Q: The target is a PLAT domain-containing protein from Pseudomonadota: MHKQNKTNVFATSLLALMVLNTADADEVQILAADVENSGGNRWSVNVTLQHDDTGWDHYADNWRVVDGEGSTLGERVLLHPHVDEQPFTRGLGGVVVPEGMTMVYIEAHDSVHGWTPKRLDVDLSKATGGRLRVEAE

The starting nanobody, numbered sequentially along its chain, is: QVQLVESGGGVVQPGRSLRLSCAASGFTVGSAHMGWYRQAPGKQRELVAYIYEGSGSTRYADSVKGRFTISRDNSKNTMYLQMNSLKPEDTAVYYCARETEGPDESNYWGQGTQVTVSS

Modelled complex:
Amino acid sequence: MHKQNKTNVFATSLLALMVLNTADADEVQILAADVENSGGNRWSVNVTLQHDDTGWDHYADNWRVVDGEGSTLGERVLLHPHVDEQPFTRGLGGVVVPEGMTMVYIEAHDSVHGWTPKRLDVDLSKATGGRLRVEAE
Amino acid sequence: QVQLVESGGGVVQPGRSLRLSCAASGFTVGSAHMGWYRQAPGKQRELVAYIYEGSGSTRYADSVKGRFTISRDNSKNTMYLQMNSLKPEDTAVYYCARETEGPDESNYWGQGTQVTVSS
């Protein structure tokens, strides 16, 4: 079942801005990230996405881990469409997070609209036993 | 240990053909979803052709449909990309990839092979 968040049109100008930032059926939704420290400053990252993939013409085709300056720390190419397997989770191992950095961000990409402006914030300092799960609100 | 090694790239004139090879080790090519991707300077890596595990169903990017053919030979554990009627816009580094679905696993990529189409 695909989820969409919509806001009432009678809202103030602030809610109009929130509508502009609300994920729609064509944007990739980043539902969750599961991270695990694999030694030192290396992390395994598993990202769960939701997108109304229609086939090779329009599908979630990438996600990445970026730092606060937008520099890519790791990239996972999604090699084929997931029309019927929604939501889905794919991983990336060996992501190097520079020493002292605790905030990383997940961004997702689709083949038509590019990188979505909405991202998932991951605060690695909250990991317990080297593990952390972050869910979208 | 999974390894992918591309070969067969080169410099050719427009309208000519090349065949790329992706020699695989550590797994059987027919048991995995695999594909060819390409990256031109300053651009994102893009799909060229894809072949599904088992059935061998194929998919092509619109820009190469009718000109390129993906195939595999299980006896040589090798995947191929036959590229006919090459155009300057086909100039890129070509990568073969094996898809992974397990947790904590990255896709496997070869090192790439350069294809340059110019007069």
């Amino acid at each position: 079942m695909h989820k969409q968040n919509k806001t009432n049109v009678f809202a103030t100008s602030l809610l109009a801005l929130m509508v502009l930032n609300t994920a729609d059926a064509d944007e990739v939704q980043i539902l969750a990230a599961d991270v695990e420290n694999s030694g030192g400053n290396r992390w395994s990252v598993n990202v769960t996405l939701q997108h109304d993939d229609t086939g090779w013409d329009h599908y979630a085709d990438n996600w990445r881990v970026v730092d606060g300056e937008g520099s890519t720390l790791g990239e996972r190419v999604l090699l084929h469409p997931h029309v019927d397997e929604q939501p889905f989770t794919r991983g990336l191992g060996g992501v190097v997070v520079p020493e002292g950095m605790t905030m990383v961000y997940i961004e997702a990409h689709d083949s038509v609209h590019g990188w979505t402006p909405k991202r998932l914030d991951v605060d690695l300092s909250k990991a317990t036993g080297g593990r952390l799960r972050v869910e979208a609100e | 240990q999974v390894q992918l090694v591309e070969s067969g790239g080169g410099v050719v004139q427009p309208g000519r053909s090349l065949r790329l090879s992706c020699a695989a080790s550590g797994f059987t090519v027919g048991s995995a979803h695999m594909g060819w991707y390409r990256q031109a300077p300053g651009k994102q890596r893009e799909l060229v052709a894809y072949i599904y595990e088992g059935s061998g169903s194929t998919r092509y990017a619109d820009s190469v449909k009718g000109r390129f053919t993906i195939s595999r030979d299980n006896s040589k554990n090798t995947m191929y990309l036959q590229m006919n009627s090459l155009k300057p816009e086909d100039t890129a580094v070509y990568y073969c990839a094996r898809e992974t679905e397990g947790p904590d696993e990255s896709n496997y990529w070869g090192q790439g092979t350069q294809v340059t189409v110019s007069s």

A: All structures and binding effects here are predictions from computer-modelled interfaces, not measurements.

Q: What does Tyr52Leu do in the binder's CDR2?

A: It reduces predicted binding. Tyr52 lies against the target's Trp56 and hydrogen-bonds to it. Leucine has neither the ring nor the hydroxyl, which may be why this variant has no reliable modelled pose.

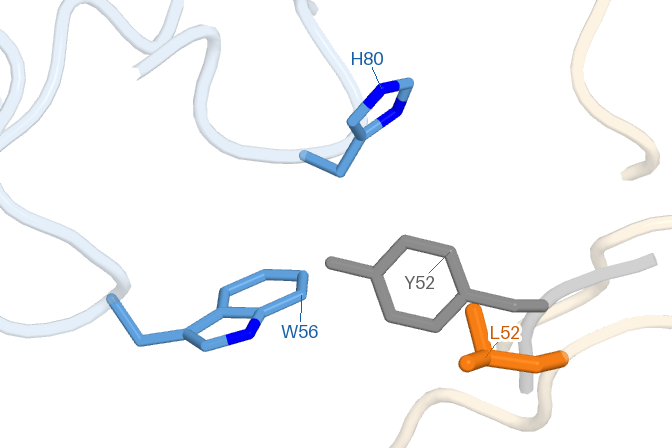
Tyr52Leu, with the old side chain gray, the new one orange, and target Trp56 and His80 blue. Only one of the repeated predictions is pictured each time, with dashes for its possible hydrogen bonds; the discussion ignores those that don't recur across predictions.

Q: And Asp104Lys, in CDR3?

A: Predicted binding is essentially unchanged, so Asp104 stays. Lysine turns a like-charge encounter with the target's Glu36 into a salt bridge, but gives up a side-chain hydrogen bond to its Asn46. These effects may cancel, or the position may matter little.

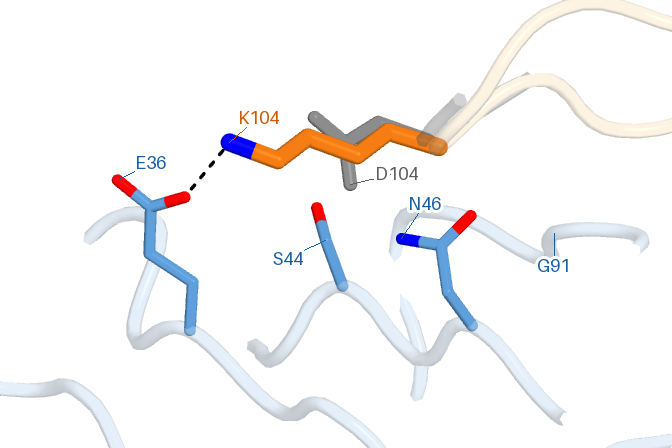
Asp104Lys beside target Glu36, Ser44 and Asn46.

Q: How does Tyr50Asn fare in CDR2?

A: Predicted binding is greatly reduced, and no dependable pose emerges. Tyr50 touches the target's Trp56, Leu79 and His80, hydrogen-bonding to the last. Asparagine is probably too small and polar to cover that patch.

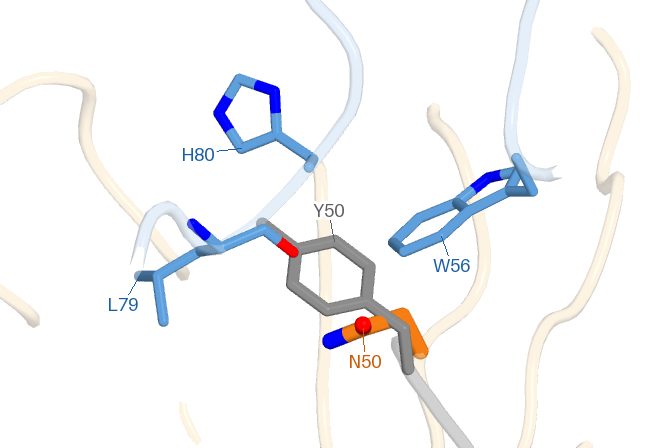
Tyr50Asn with target Trp56, Leu79 and His80.

Q: What about Tyr50Ile together with Ser106Phe?

A: The pair reduces predicted binding and leaves the pose uncertain. It removes the aromatic ring at binder position 50, along with the serine hydroxyl that bonds to the backbone of target Gly93. Either swap could be responsible.

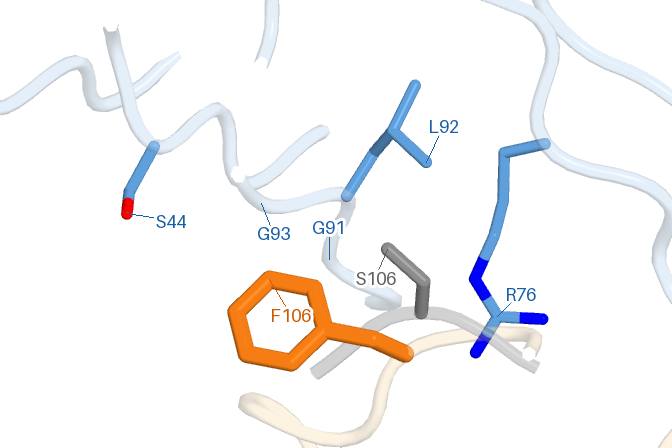
Ser106Phe near target Gly91, Leu92 and Gly93.

Q: What happens with Glu99Leu in CDR3?

A: There is a large reduction in predicted binding. Glu99 rests against target Leu79 and His80 and hydrogen-bonds to the histidine. The leucine variant cannot be placed with confidence, suggesting that nonpolar bulk is no substitute for the carboxylate.

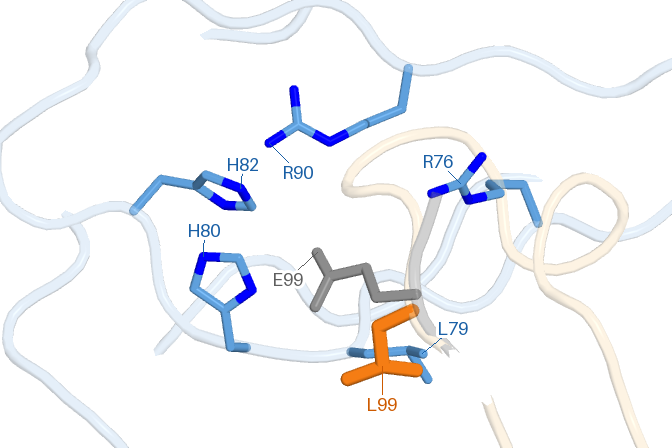
Glu99Leu laid onto the earlier pose, with target Leu79 and His80.

Q: And Glu99Arg?

A: Predicted binding is again sharply reduced, with no trustworthy pose. The target's Arg76 and Arg90 lie nearby, so another positive charge is plausibly repelled.

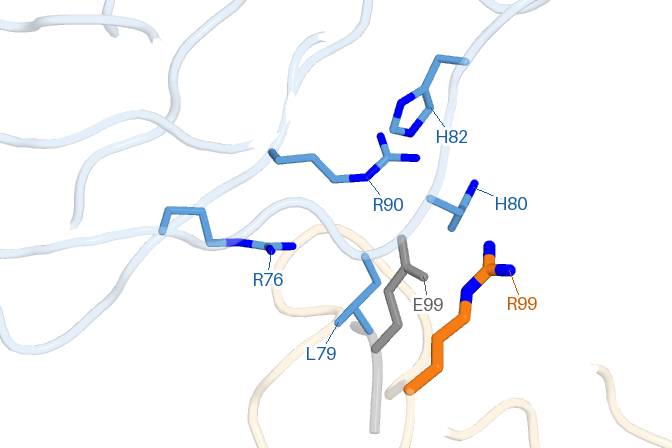
Glu99Arg among target Arg76, His80 and Arg90.

Q: What comes of Thr100Ser with Glu101Val?

A: Predicted binding is improved, and this becomes the working design. Ser100 keeps the backbone hydrogen bond to target Arg76 but loses threonine's side-chain bond, while Val101 leans on target Arg90 as glutamate did. The binder's Glu99 trades its packing against Leu79 and His80 for a salt bridge to Arg90. Removing a neighbouring acid may free that arginine for Glu99, though neither swap can be credited alone.

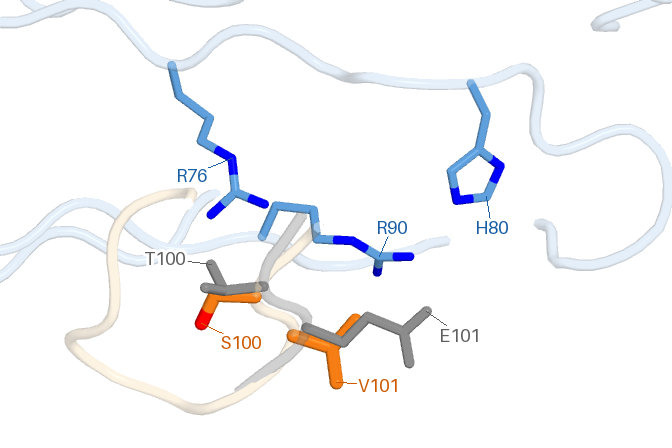
Thr100Ser and Glu101Val with target Arg76, His80 and Arg90.

Q: How about Ala97Tyr, at the base of CDR3?

A: It strongly reduces predicted binding, and no convincing pose is found. Alanine's methyl group meets target Leu79, probably in a space too tight for a ring.

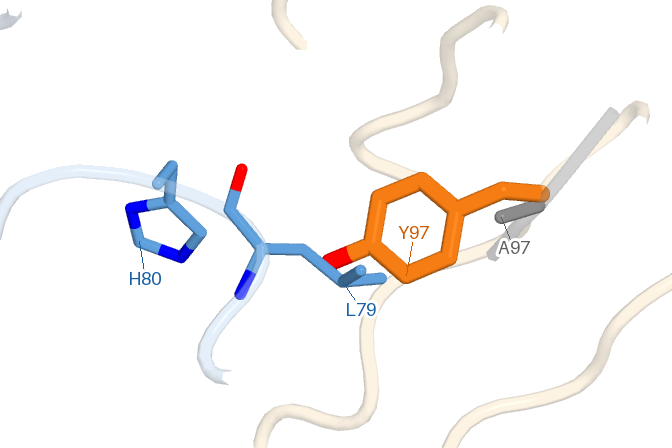
Ala97Tyr laid onto the earlier pose, beside target Leu79 and His80.

Q: What does Glu99Met do?

A: Predicted binding is heavily reduced, with the pose unresolved. In the working design, Glu99 hydrogen-bonds to target His80 and pairs with target Arg90. Methionine has similar reach but no charge, so length alone seems insufficient.

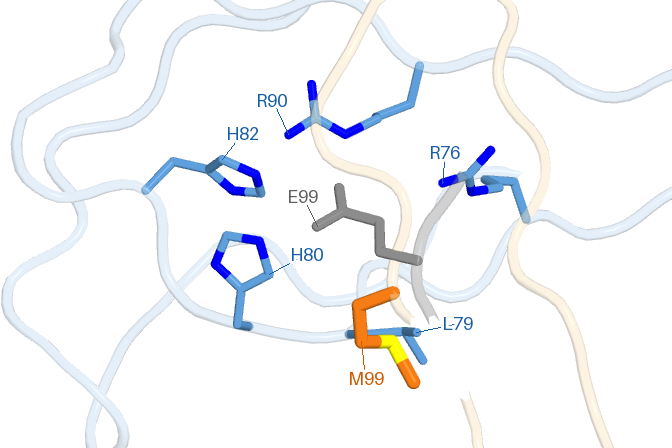
Glu99Met laid onto the earlier pose, near target His80 and Arg90.

Q: And Glu99Asp?

A: This leaves predicted binding about the same, and Glu99 stays. The shorter acid loses the salt bridge to target Arg90, but keeps the bond to His80 and touches Leu79. Having a carboxylate here appears to matter more than making that particular bridge.

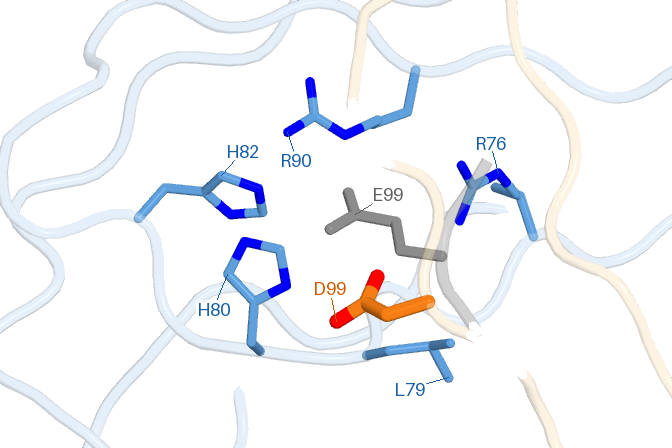
Glu99Asp with target Leu79, His80 and Arg90.

Q: Further along CDR3, what about Glu105Leu?

A: Predicted binding is greatly improved, and the swap joins the working design. Glutamate offered only a backbone hydrogen bond to target Arg76. Leucine keeps it, nestles against the target's Asn46 and Arg90, and adds a backbone-to-backbone bond with its Gly91. These strand residues seem to offer a surface that a nonpolar side chain can cover, since even arginine has a hydrocarbon stem.

Other contacts rearrange too. The binder's Tyr50 takes over the His80 hydrogen bond from Glu99, which gains a salt bridge to Arg76, while Val101 leaves Arg90.

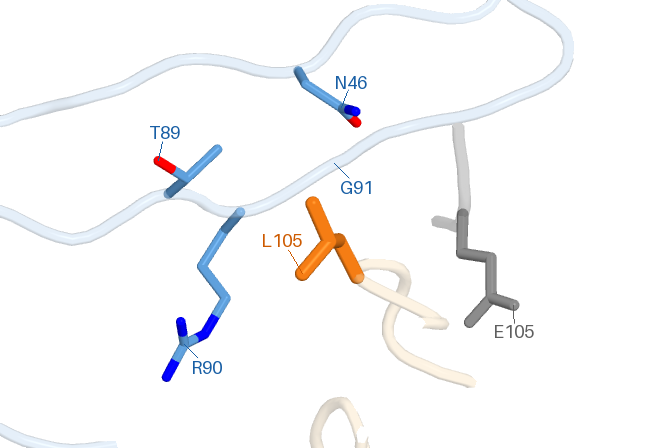
Glu105Leu, with the old binder laid onto the new pose, by target Asn46, Arg90 and Gly91.

Q: What if Glu99Asp comes with Leu105Val?

A: Together they reduce predicted binding severely, and the pose shifts. Asp99 bonds to target His80 but lacks the bridges to Arg76 and Arg90. Val105 merely grazes target Gly91, losing leucine's packing and backbone bonds. Since aspartate was tolerated earlier, the shorter valine is the likelier cause.

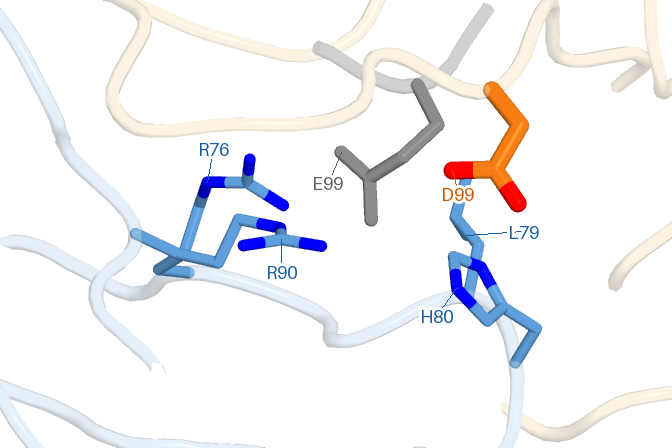
Glu99Asp amid target Arg76, Leu79, His80 and Arg90.

Q: How does Glu99Pro turn out?

A: Predicted binding is much reduced. Proline still touches target Leu79 and His80, but cannot pair with the arginines, and the binder's Leu105 loses contact with target Asn46. New hydrogen bonds elsewhere apparently fail to make up for the missing acid.

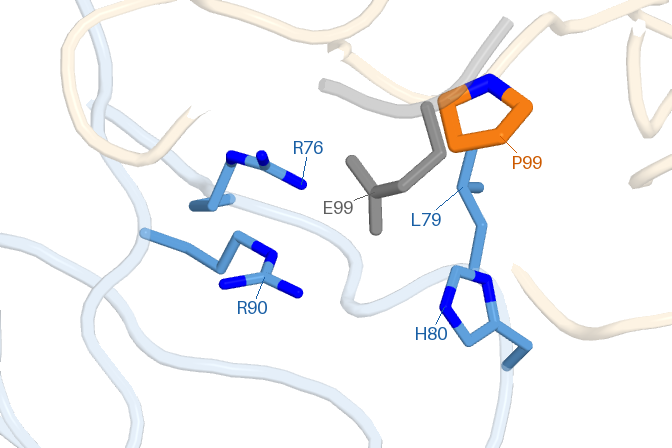
Glu99Pro with target Arg76, Leu79, His80 and Arg90.

Q: And Leu105His combined with Asn107Gln?

A: That variant shows reduced predicted binding. His105 keeps contact with target Arg76 and Arg90, but loses the Asn46 packing and Gly91 backbone bond. Gln107 reproduces asparagine's contacts with target Arg76, Val77 and Leu79. This hints at position 105, although the swaps are not separated and contacts with target His80 also thin out.

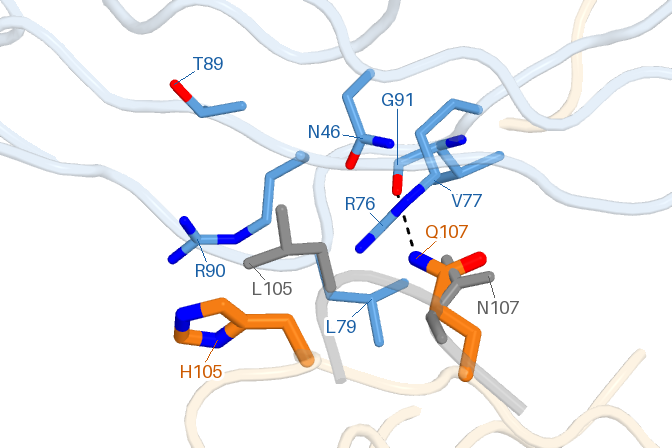
Leu105His and Asn107Gln with target Asn46, Arg76, Val77 and Arg90.

Q: What does Glu99Asp do alone, now that Leu105 is present?

A: Predicted binding is practically unchanged, and the working design keeps glutamate. Asp99 gives up the arginine salt bridges but gains a hydrogen bond to target His80. That tolerance points more firmly to valine as the problem in the earlier pairing with Leu105Val.

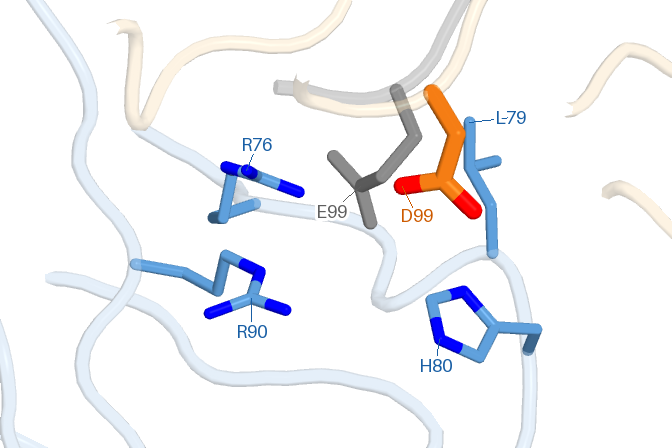
Glu99Asp beside target Arg76, Leu79, His80 and Arg90.

Q: What about Asp104Gly?

A: It makes no appreciable difference to predicted binding and is not carried forward. Asp104 has no persistent target contact in the working design. Glycine makes backbone hydrogen bonds to target Asn46 and Gly93, but losses elsewhere, including the bridge from binder Glu99 to target Arg76, may offset them.

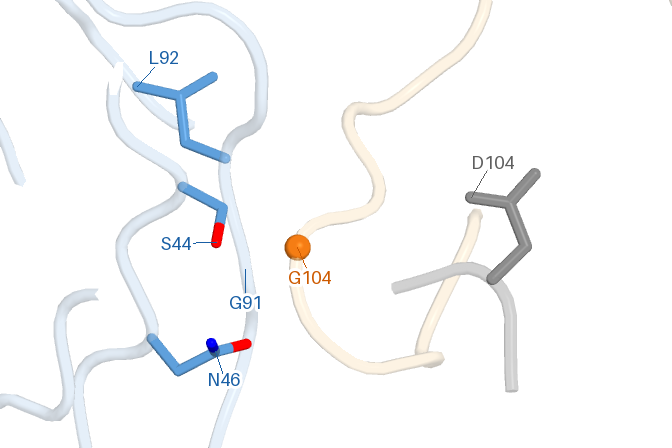
Asp104Gly, with the old binder laid onto the new pose, near target Ser44 and Asn46.

Q: How does Ala97Met fare?

A: Predicted binding is steeply reduced, without a credible pose. Like tyrosine, methionine is much larger than the alanine touching target Leu79. Even a flexible side chain seems to find too little room.

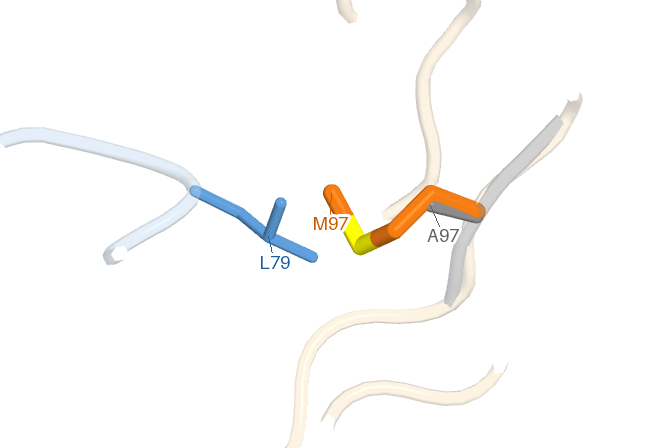
Ala97Met laid onto the earlier pose, next to target Leu79.

Q: And Glu99Asp with Asn107Asp?

A: Predicted binding is reduced. Asp99 again exchanges its salt bridges for a bond to target His80. Asp107 gains a bridge to target Arg76 but loses the hydrogen bond to the backbone of Val77, plausibly because it lacks asparagine's amide donor. As Glu99Asp alone is neutral, the cost probably comes from Asn107Asp, at least in this combination.

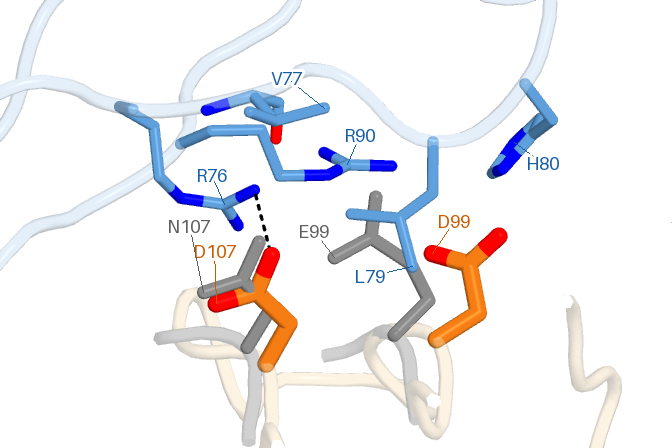
Glu99Asp and Asn107Asp with target Arg76, Val77 and His80.

Q: Which design ranks best overall?

A: The one carrying Thr100Ser, Glu101Val and Glu105Leu. Its predicted binding is greatly improved over the start, and its interface is modelled with moderate confidence.

Its sequence is: QVQLVESGGGVVQPGRSLRLSCAASGFTVGSAHMGWYRQAPGKQRELVAYIYEGSGSTRYADSVKGRFTISRDNSKNTMYLQMNSLKPEDTAVYYCARESVGPDLSNYWGQGTQVTVSS

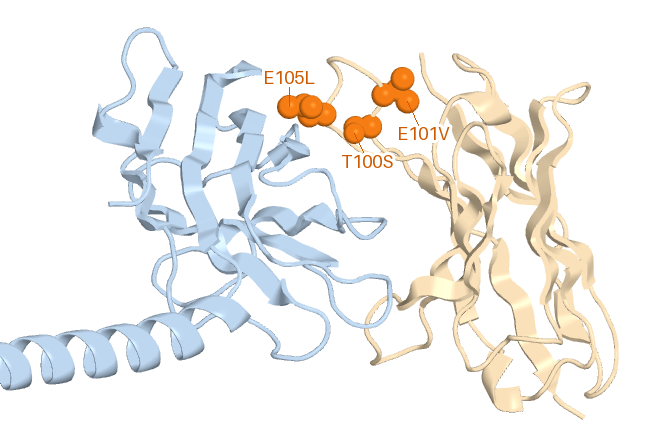
The whole final complex, with the target pale blue, the binder pale orange, and side chains that differ from the start as orange spheres.

Q: So what does this target want from a binder?

A: The predictions favor tyrosines at binder positions 50 and 52, supplying rings and hydrogen bonds around the target's loop residues Trp56 and His80. They favor a small alanine at 97 against target Leu79, which the binder's Tyr37 and Trp109 also touch. Position 99 calls for an acid, either glutamate or aspartate, near the target's His80, Arg76 and Arg90. Leucine is preferred at 105, covering target Asn46 and Arg90, and an amide at 107 appears useful for bonding to the backbone of target Val77. Binder position 104 tolerates quite different side chains.

The predictions argue against removing those tyrosines, enlarging 97, making 99 neutral or positive, and probably against shorter or polar residues at 105. A new salt bridge is no guarantee of better predicted binding, particularly when it comes at the cost of an existing hydrogen bond.